A leucine on a surface loop sits at the center of this binding site, with isoleucine and proline following it in the chain. The target is a glutamine amidotransferase-related protein from Limosilactobacillus fermentum, and the binder is a nanobody. All structures and changes in binding here are computed, not measured.

Target sequence: MLTLIDYGAGNAHSVQKAFAYLGAKTVLTNDAKQVVSSDGIILTGIGTYQSGMTNLMQRHLIGPIRRAVEQGVPLLGIGLGMELLFDYSTEGGLIPGLGLIKGQVT

Starting nanobody: QVQLQESGGGLVQAGGSLRLSCAASGNTYSINAIGWYRQAPGKEREFVAGIFKGRLIYADSVKGRFTISRDNAKNTVYLQMNSLKPEDTAVYYCAAILRGEYNPYWGQGTQVTVSS

In silico complex, binder last:
Amino acid sequence: MLTLIDYGAGNAHSVQKAFAYLGAKTVLTNDAKQVVSSDGIILTGIGTYQSGMTNLMQRHLIGPIRRAVEQGVPLLGIGLGMELLFDYSTEGGLIPGLGLIKGQVT
Amino acid sequence: QVQLQESGGGLVQAGGSLRLSCAASGNTYSINAIGWYRQAPGKEREFVAGIFKGRLIYADSVKGRFTISRDNAKNTVYLQMNSLKPEDTAVYYCAAILRGEYNPYWGQGTQVTVSS
Repeated sequence: MLTLIDYGAGNAHSVQKAFAYLGAKTVLTNDAKQVVSSDGIILTGIGTYQSGMTNLMQRHLIGPIRRAVEQGVPLLGIGLGMELLFDYSTEGGLIPGLGLIKGQVT
Repeated sequence: QVQLQESGGGLVQAGGSLRLSCAASGNTYSINAIGWYRQAPGKEREFVAGIFKGRLIYADSVKGRFTISRDNAKNTVYLQMNSLKPEDTAVYYCAAILRGEYNPYWGQGTQVTVSS
């Protein structure tokens, strides 16, 4: 079961439709237990680095996402979700990210 | 809550040096990232230098000329600017991000003017 992270950043339904077209079932959720127990997680989104990290923090998803990846759950980042995987961004402020991939977003 | 106060700006001739200070007060123990931005007239604000997890980060345009440092005892971050060029003319802003927050706190800015 693939989990699509619901953190309020926009394009989740379009991504979910794309996976359904390919025959892959996804669950759109913000539940920490589901994220950690998933066969794979998908992080998408549109917007600024700041808004993305704020949305994840407000939904208490930063810890669960990091924990799932540490436990070996595969993660796919798409668009803003790919950018958030990095250590930080310098756009609009020096904004810390998820820190799952070395490097920065500019 | 954190407050940032920049100082040390002024007029300097090309090739000269200037040191900016950013004094932080309030909830300074929670600062996660802190650094400098600048904005020239008619341009967007751009990153200059910053400190995050002990790493010193520089924009390509200032590498080798500018040095960022921190004095934790004084809760102050410094930007040493050497070999200044007219292109460095801008208002320089200090900015900080606290742990658990993603909205930067900004200082009021300090003017740096480099004459030829």

Numbering runs sequentially along each chain rather than following an antibody scheme. The target's Leu94, Ile95 and Pro96 form a nonpolar ridge, with Asp87 and Tyr88 on one side and a helical patch, including Gln50, Met53 and Met57, on the other. The nanobody's CDR2 faces Asp87 and Tyr88, its CDR3 reaches the helical patch, and its framework residues Tyr37 and Phe47 meet the loop. Below, swapped residues always belong to the binder, and their contact partners to the target.

The first variant swaps Arg55 to Tyr in CDR2, where the arginine forms a salt bridge with Asp87. Predicted binding is stronger, and this becomes the current lead. The tyrosine hydrogen-bonds to Asp87 and the Gly103 backbone and lies against Asp87 and Tyr88, although the binder's Tyr37 loses some backbone hydrogen bonds. A ring that offers both surface and a polar tip seems to suit this spot better than charge alone.

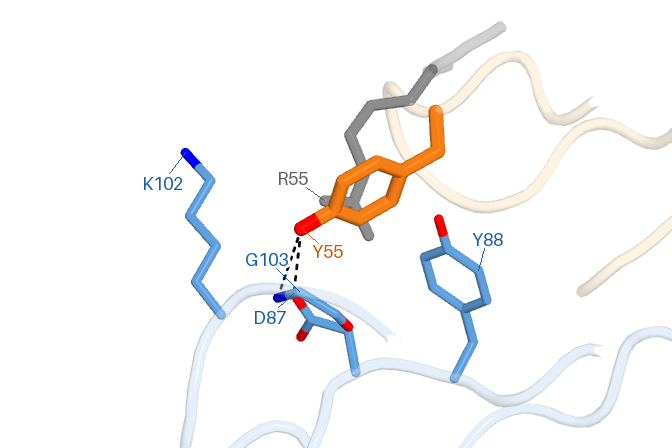
Arg55 to Tyr beside the target's Asp87, Tyr88 and Gly103, with the old side chain gray, the new one orange and target residues blue. Each close-up shows one of several predicted models, with close polar atoms joined by dashes; the text counts only contacts that most of the models share.

In CDR3, the next variant swaps Ile97 to Met and Glu101 to Met. The isoleucine rests on Ile95 and Pro96, while the glutamate only grazes Met57. Computed binding goes down. Met97 keeps Pro96 but loses Ile95, Met101 adds nothing, and the binder's Asn103 drops its hydrogen bond to Gln50. A flexible methionine may fit the ridge less snugly than isoleucine.

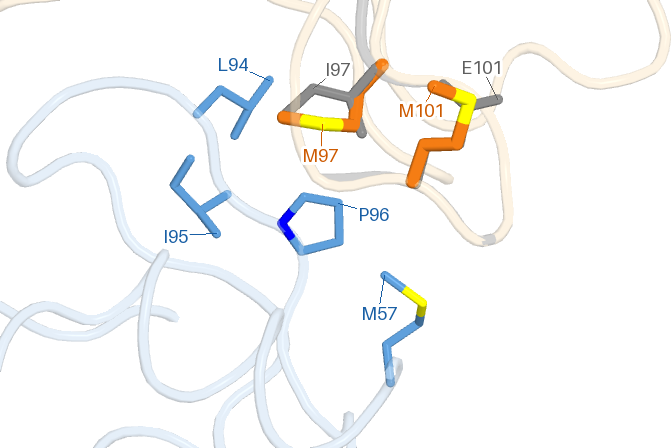
Ile97 to Met and Glu101 to Met, near the target's Met57, Ile95 and Pro96.

Ala33 to Lys, Phe52 to Met and Ile57 to Leu come together. All the original residues touch Leu94; Ala33 and Phe52 also reach Pro96, Phe52 and Ile57 reach Tyr88, and Phe52 meets Asp87. This variant is far less likely to bind, by the model, and has no reliable placement. Pushing a charged lysine against the nonpolar ridge is one plausible cause.

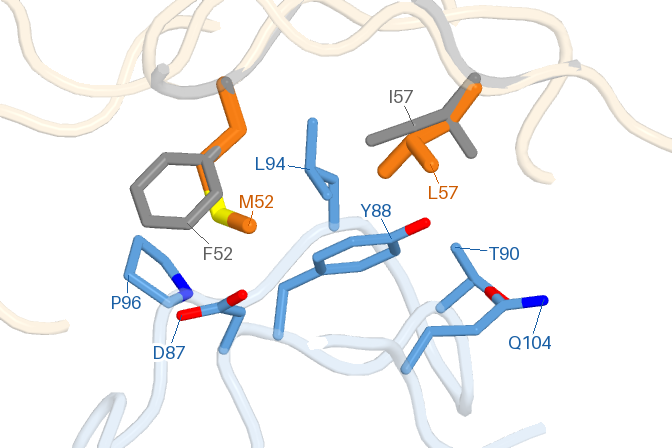
Phe52 to Met and Ile57 to Leu, overlaid on the earlier pose near the target's Tyr88, Leu94 and Pro96.

Another variant combines Ile34 to Thr, Lys53 to Glu and Tyr102 to Gln. Ile34 brushes Leu94, Lys53 forms a salt bridge with Asp87, and Tyr102 spans Met53, Met57, Ile95 and Pro96, hydrogen-bonding to the Pro96 backbone. Predicted binding is much weaker, and the pose is uncertain. Glutamate could repel Asp87, and glutamine probably covers the methionines poorly.

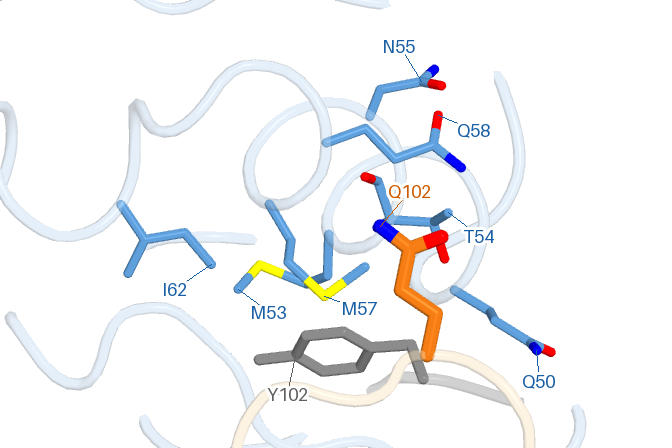
Tyr102 to Gln, overlaid on the earlier pose by the target's Gln50, Met53 and Met57.

Within CDR2, Phe52 to Tyr, Lys53 to Arg and Tyr55 to Arg alter residues that all contact Asp87. The variant scores below the current lead. Arg55 restores the original salt bridge, but Arg53 finds no lasting partner, and Tyr52 leaves Asp87 while keeping Tyr88, Leu94 and Pro96. Undoing the earlier gain at position 55 probably explains part of the drop.

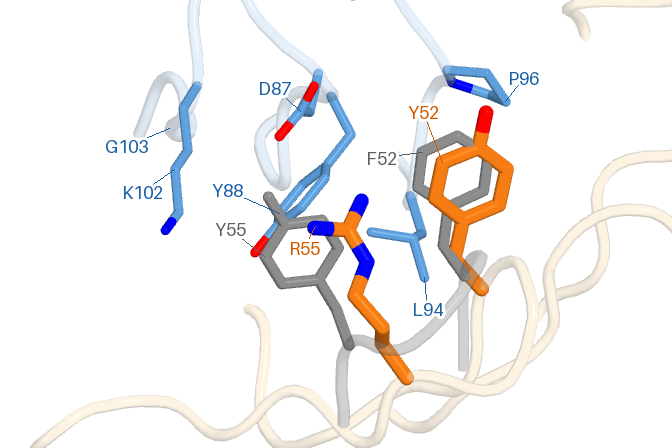
Phe52 to Tyr and Tyr55 to Arg, around the target's Asp87, Tyr88 and Pro96.

Phe52 to Leu and Tyr102 to Gly replace the ring over Tyr88 and Leu94 and the ring over the methionines. The pair is expected to reduce affinity sharply, and the model cannot settle on a complex. Glycine has no side chain and leucine is smaller than phenylalanine, so lost nonpolar surface is the likely reason.

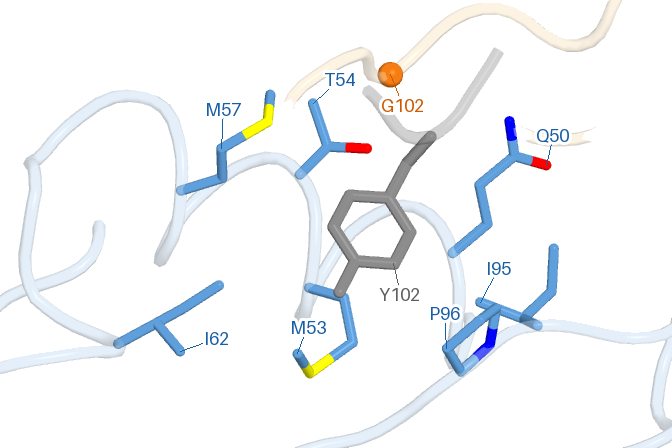
Tyr102 to Gly, overlaid on the earlier pose near the target's Met53, Met57 and Pro96.

The following variant pairs Ala33 to Leu, at the CDR1 contact with Leu94 and Pro96, with Tyr55 to Ile, at the contact with Asp87, Tyr88 and Gly103. Computed binding falls steeply, leaving no trustworthy pose. Leucine may crowd the ridge, and isoleucine cannot supply the tyrosine's hydrogen bonds.

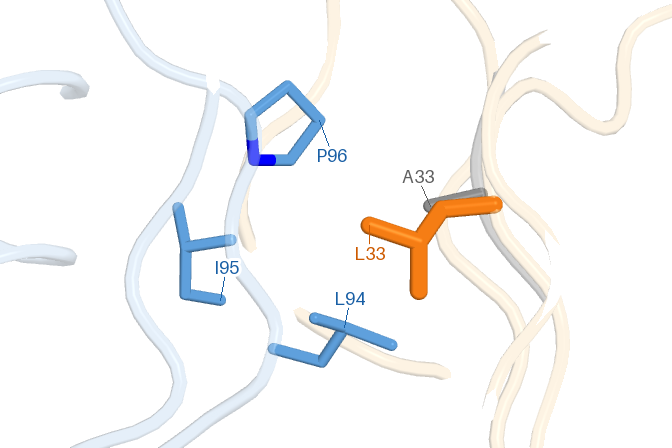
Ala33 to Leu against the target's Leu94, Ile95 and Pro96.

Ala33 to Ile revisits that contact with Leu94 and Pro96, alongside Glu101 to Asp at the edge of Met57. Predicted binding is weaker. Ile33 adds a contact with Ile95 and Asp101 stays peripheral, but the binder's Phe52 loses Asp87 and Leu94, and its Lys53 loses the salt bridge. Extra bulk at position 33 may lever CDR2 away from the target.

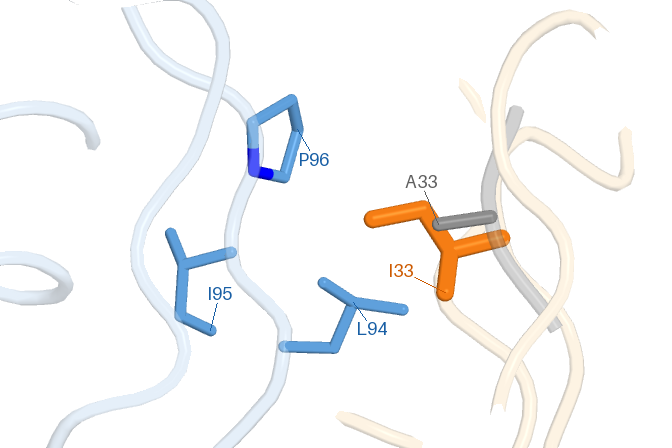
Ala33 to Ile next to the target's Leu94, Ile95 and Pro96.

Next come Asn32 to Leu, Gly50 to Leu and Ile57 to Tyr. Asn32 skims Pro96, Gly50 skims Leu94, and Ile57 sits against Tyr88 and Leu94. The variant is less likely to bind, by the model, and its placement is unreliable. Enlarging positions 50 and 57 together may leave too little room for Leu94.

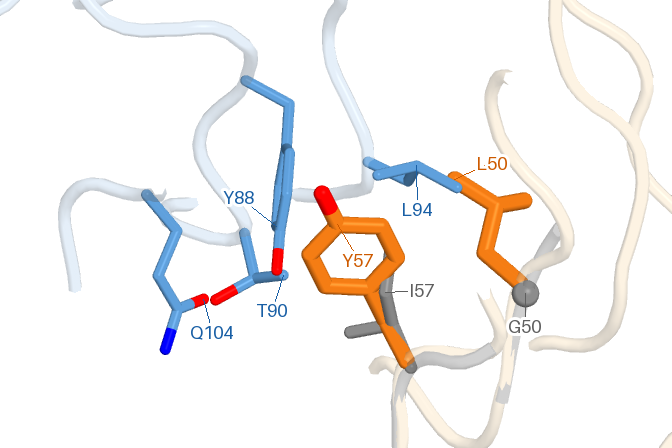
Ile57 to Tyr and Gly50 to Leu, overlaid on the earlier pose near the target's Tyr88 and Leu94.

Phe52 to Trp is tested alone, at the ring touching Asp87, Tyr88, Leu94 and Pro96. It scores far below the current lead. With no dependable pose, the contacts cannot show why, but tryptophan's fused rings may be too wide for this space.

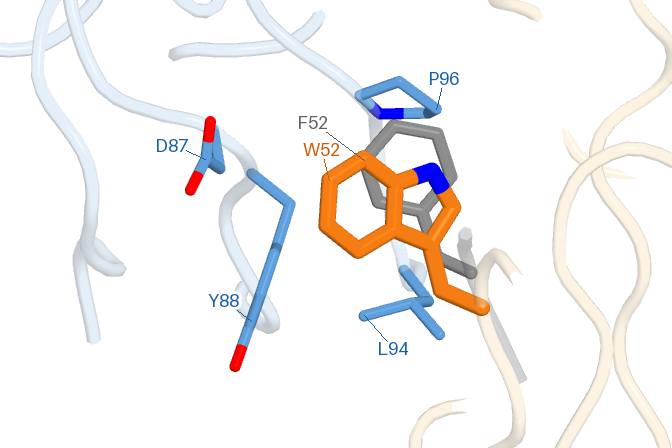
Phe52 to Trp among the target's Asp87, Tyr88, Leu94 and Pro96.

Phe52 to Tyr returns at that same spot, now with Pro104 to Phe in CDR3, where the proline only brushes Gln50. Computed binding goes up, and both swaps enter the current lead. Tyr52 keeps Tyr88, Leu94 and Pro96, while Phe104 settles onto Gly93 and Ile95; the binder's Asn103 loses its bond to Gln50. Glycine leaves the backbone open for a flat ring, so Phe104 is a plausible contributor, though neither swap is tested alone.

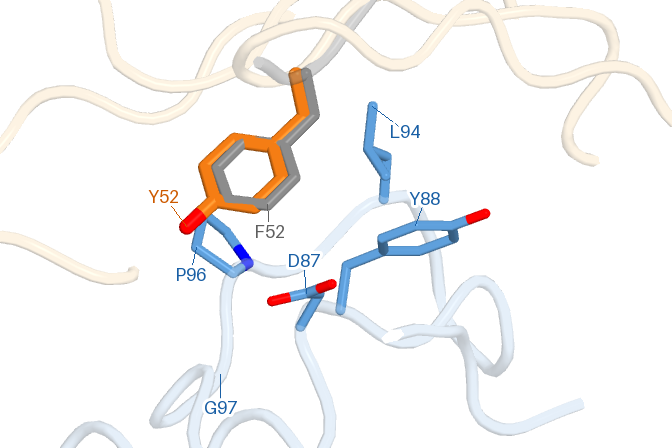
Phe52 to Tyr beside the target's Tyr88, Leu94 and Pro96.

A further variant combines Ile51 to Leu, Tyr55 to Ser and Tyr102 to Glu. Ile51 is marginal to Leu94, Tyr55 engages Asp87 and Tyr88, and Tyr102 covers the helical patch, Ile95 and Pro96. These swaps are expected to reduce affinity greatly, and no clear pose emerges. Serine is probably too short to stand in for tyrosine, and glutamate brings charge to a largely nonpolar surface.

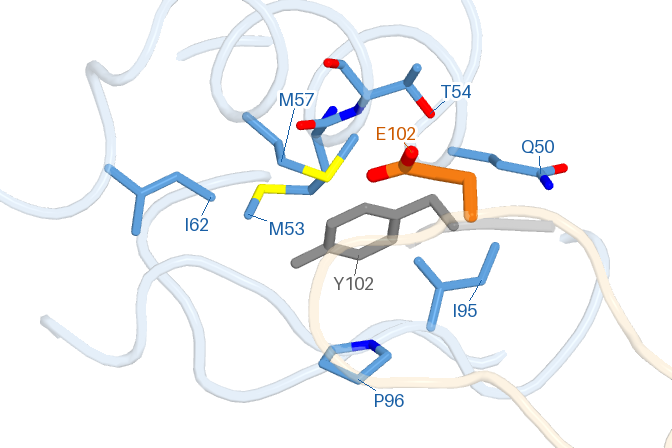
Tyr102 to Glu, overlaid on the earlier pose by the target's Met53, Met57 and Ile95.

Gly50 to Ala adds just a methyl group where the binder passes close to Leu94. Predicted binding is much weaker. The alanine does press on Leu94, but the binder's Ala33 loses Leu94 and Pro96, and its Ile97 loses Pro96. The glycine apparently leaves room that lets the ridge seat fully, so one added contact can cost several others.

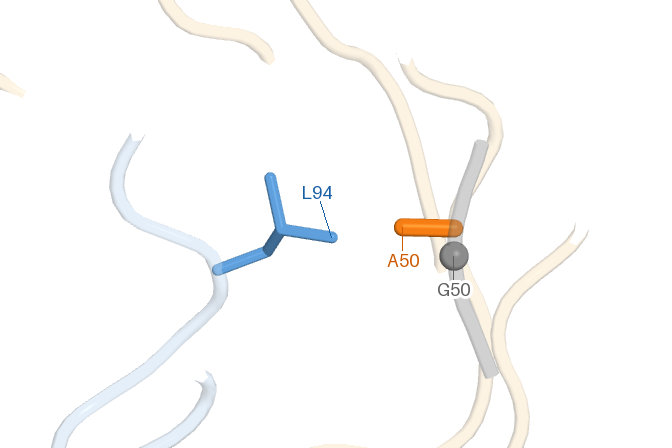
Gly50 to Ala facing the target's Leu94.

Gly50 to Ala appears again with Glu101 to Asp and Phe104 to Tyr, whose original residues skim Leu94, skim Met57 and cover Gly93 and Ile95, respectively. This variant scores far below the current lead. Tyr104 hydrogen-bonds to the Leu94 backbone but leaves Gly93, and the binder's Ala33 again loses the ridge. Since Ala50 alone causes a large predicted drop, we learn little about the other swaps.

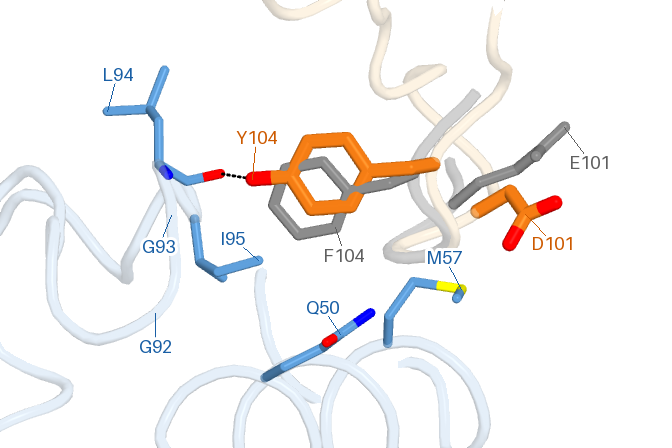
Phe104 to Tyr and Glu101 to Asp, near the target's Met57, Gly93, Leu94 and Ile95.

Tyr102 to Phe removes the hydroxyl from a ring that touches Met53, Thr54, Met57, Ile95 and Pro96 and bonds to the Pro96 backbone. Computed binding is about the same, so the current lead stays. Phe102 gives up that bond, Thr54 and Ile95, but gains Ile62 and keeps its own backbone bond to Gln50. The ring appears to matter more than the hydroxyl.

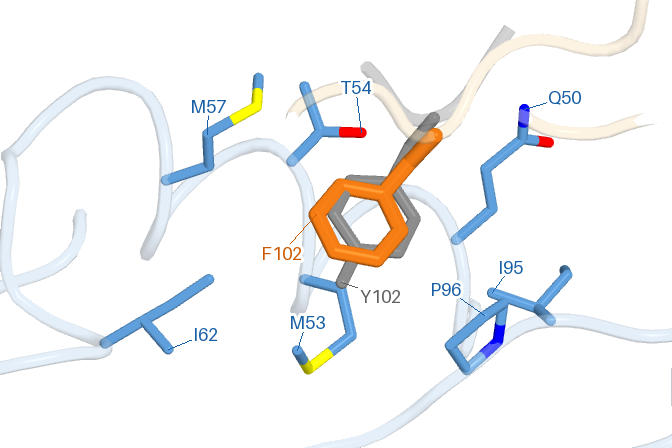
Tyr102 to Phe amid the target's Met53, Met57, Ile62 and Pro96.

The same Tyr102 to Phe swap at the helical patch is then joined by Tyr29 to Phe and Ile51 to Gln. Tyr29 has no consistent target contact, and Ile51 only grazes Leu94. The combination is expected to enhance affinity and becomes the current lead. Phe102 sits as it does when swapped alone, and neither Phe29 nor Gln51 gains a partner, so the contacts do not explain the improvement.

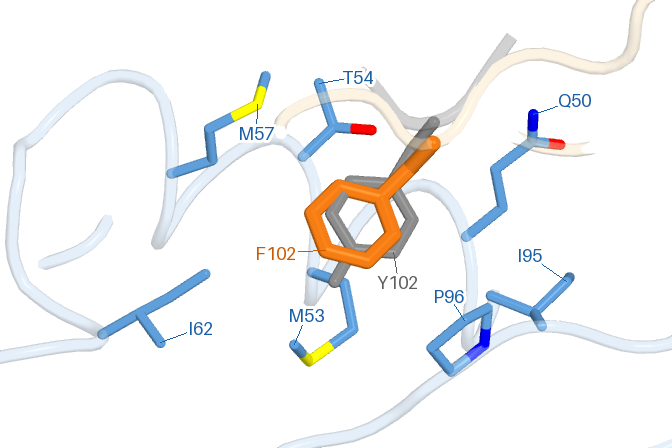
Tyr102 to Phe near the target's Gln50, Met53, Met57 and Ile62.

Tyr52 to Met and Ile97 to Val change a ring lying on Tyr88, Leu94 and Pro96 and a branched chain lying on Ile95 and Pro96. Computed binding drops a long way. Met52 loses Leu94 and Val97 hardly reaches the ridge, while new contacts from the binder's Asn32 and Phe102 do not compensate. Both swaps probably loosen the fit around the ridge.

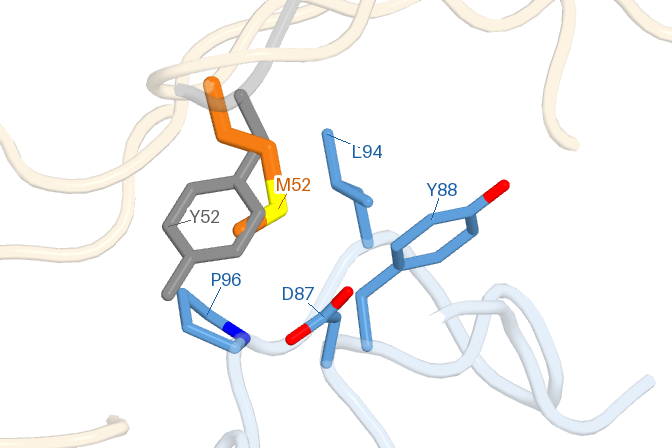
Tyr52 to Met by the target's Tyr88, Leu94 and Pro96.

Asn32 to Ser, Lys53 to Leu and Phe104 to Trp alter a light touch on Pro96, the salt bridge to Asp87 and the cover over Gly93 and Ile95. By the model, this variant is much less likely to bind, and its pose is unresolved. Leucine cannot pair with aspartate, and tryptophan may be too bulky, but their effects cannot be separated.

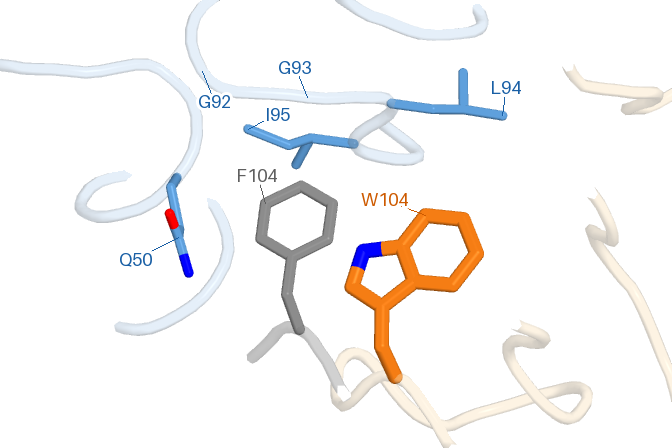
Phe104 to Trp near the target's Gly93, Leu94 and Ile95.

The best design overall carries Tyr29 to Phe, Ile51 to Gln, Phe52 to Tyr, Arg55 to Tyr, Tyr102 to Phe and Pro104 to Phe. Its predicted binding is far stronger than the starting nanobody's, and the modelled interface is moderately confident.

Final nanobody: QVQLQESGGGLVQAGGSLRLSCAASGNTFSINAIGWYRQAPGKEREFVAGQYKGYLIYADSVKGRFTISRDNAKNTVYLQMNSLKPEDTAVYYCAAILRGEFNFYWGQGTQVTVSS

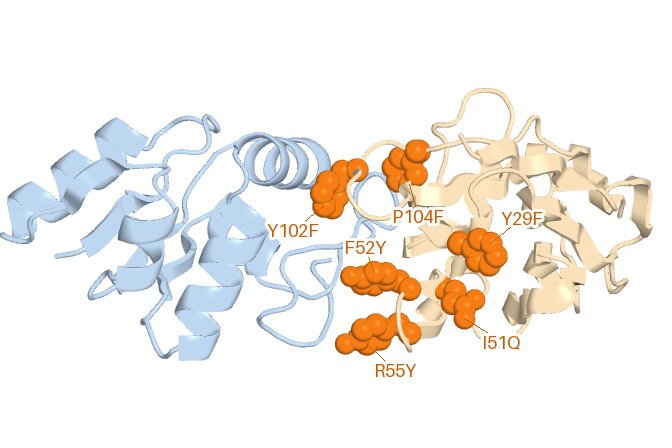
The final complex, with the target pale blue, the binder pale orange and side chains that differ from the start as orange spheres.

The predictions favor a close, mostly nonpolar fit around the target's Leu94, Ile95 and Pro96. On the binder, that means glycine at 50 and alanine at 33 to leave room, isoleucines at 57 and 97, and phenylalanine or tyrosine at 52, with Tyr37 and Phe47 supporting the loop. The target's Asp87 is best met by the binder's Lys53 and Tyr55, its methionine patch by an aromatic ring at 102, and its Gly93 and Ile95 by phenylalanine at 104.

The predictions argue most directly against alanine at 50 and tryptophan at 52. With less certainty, because these swaps come in groups, they also disfavor bulk at 33, replacing Lys53 or Ile97, and giving up the rings at 52, 55 or 102.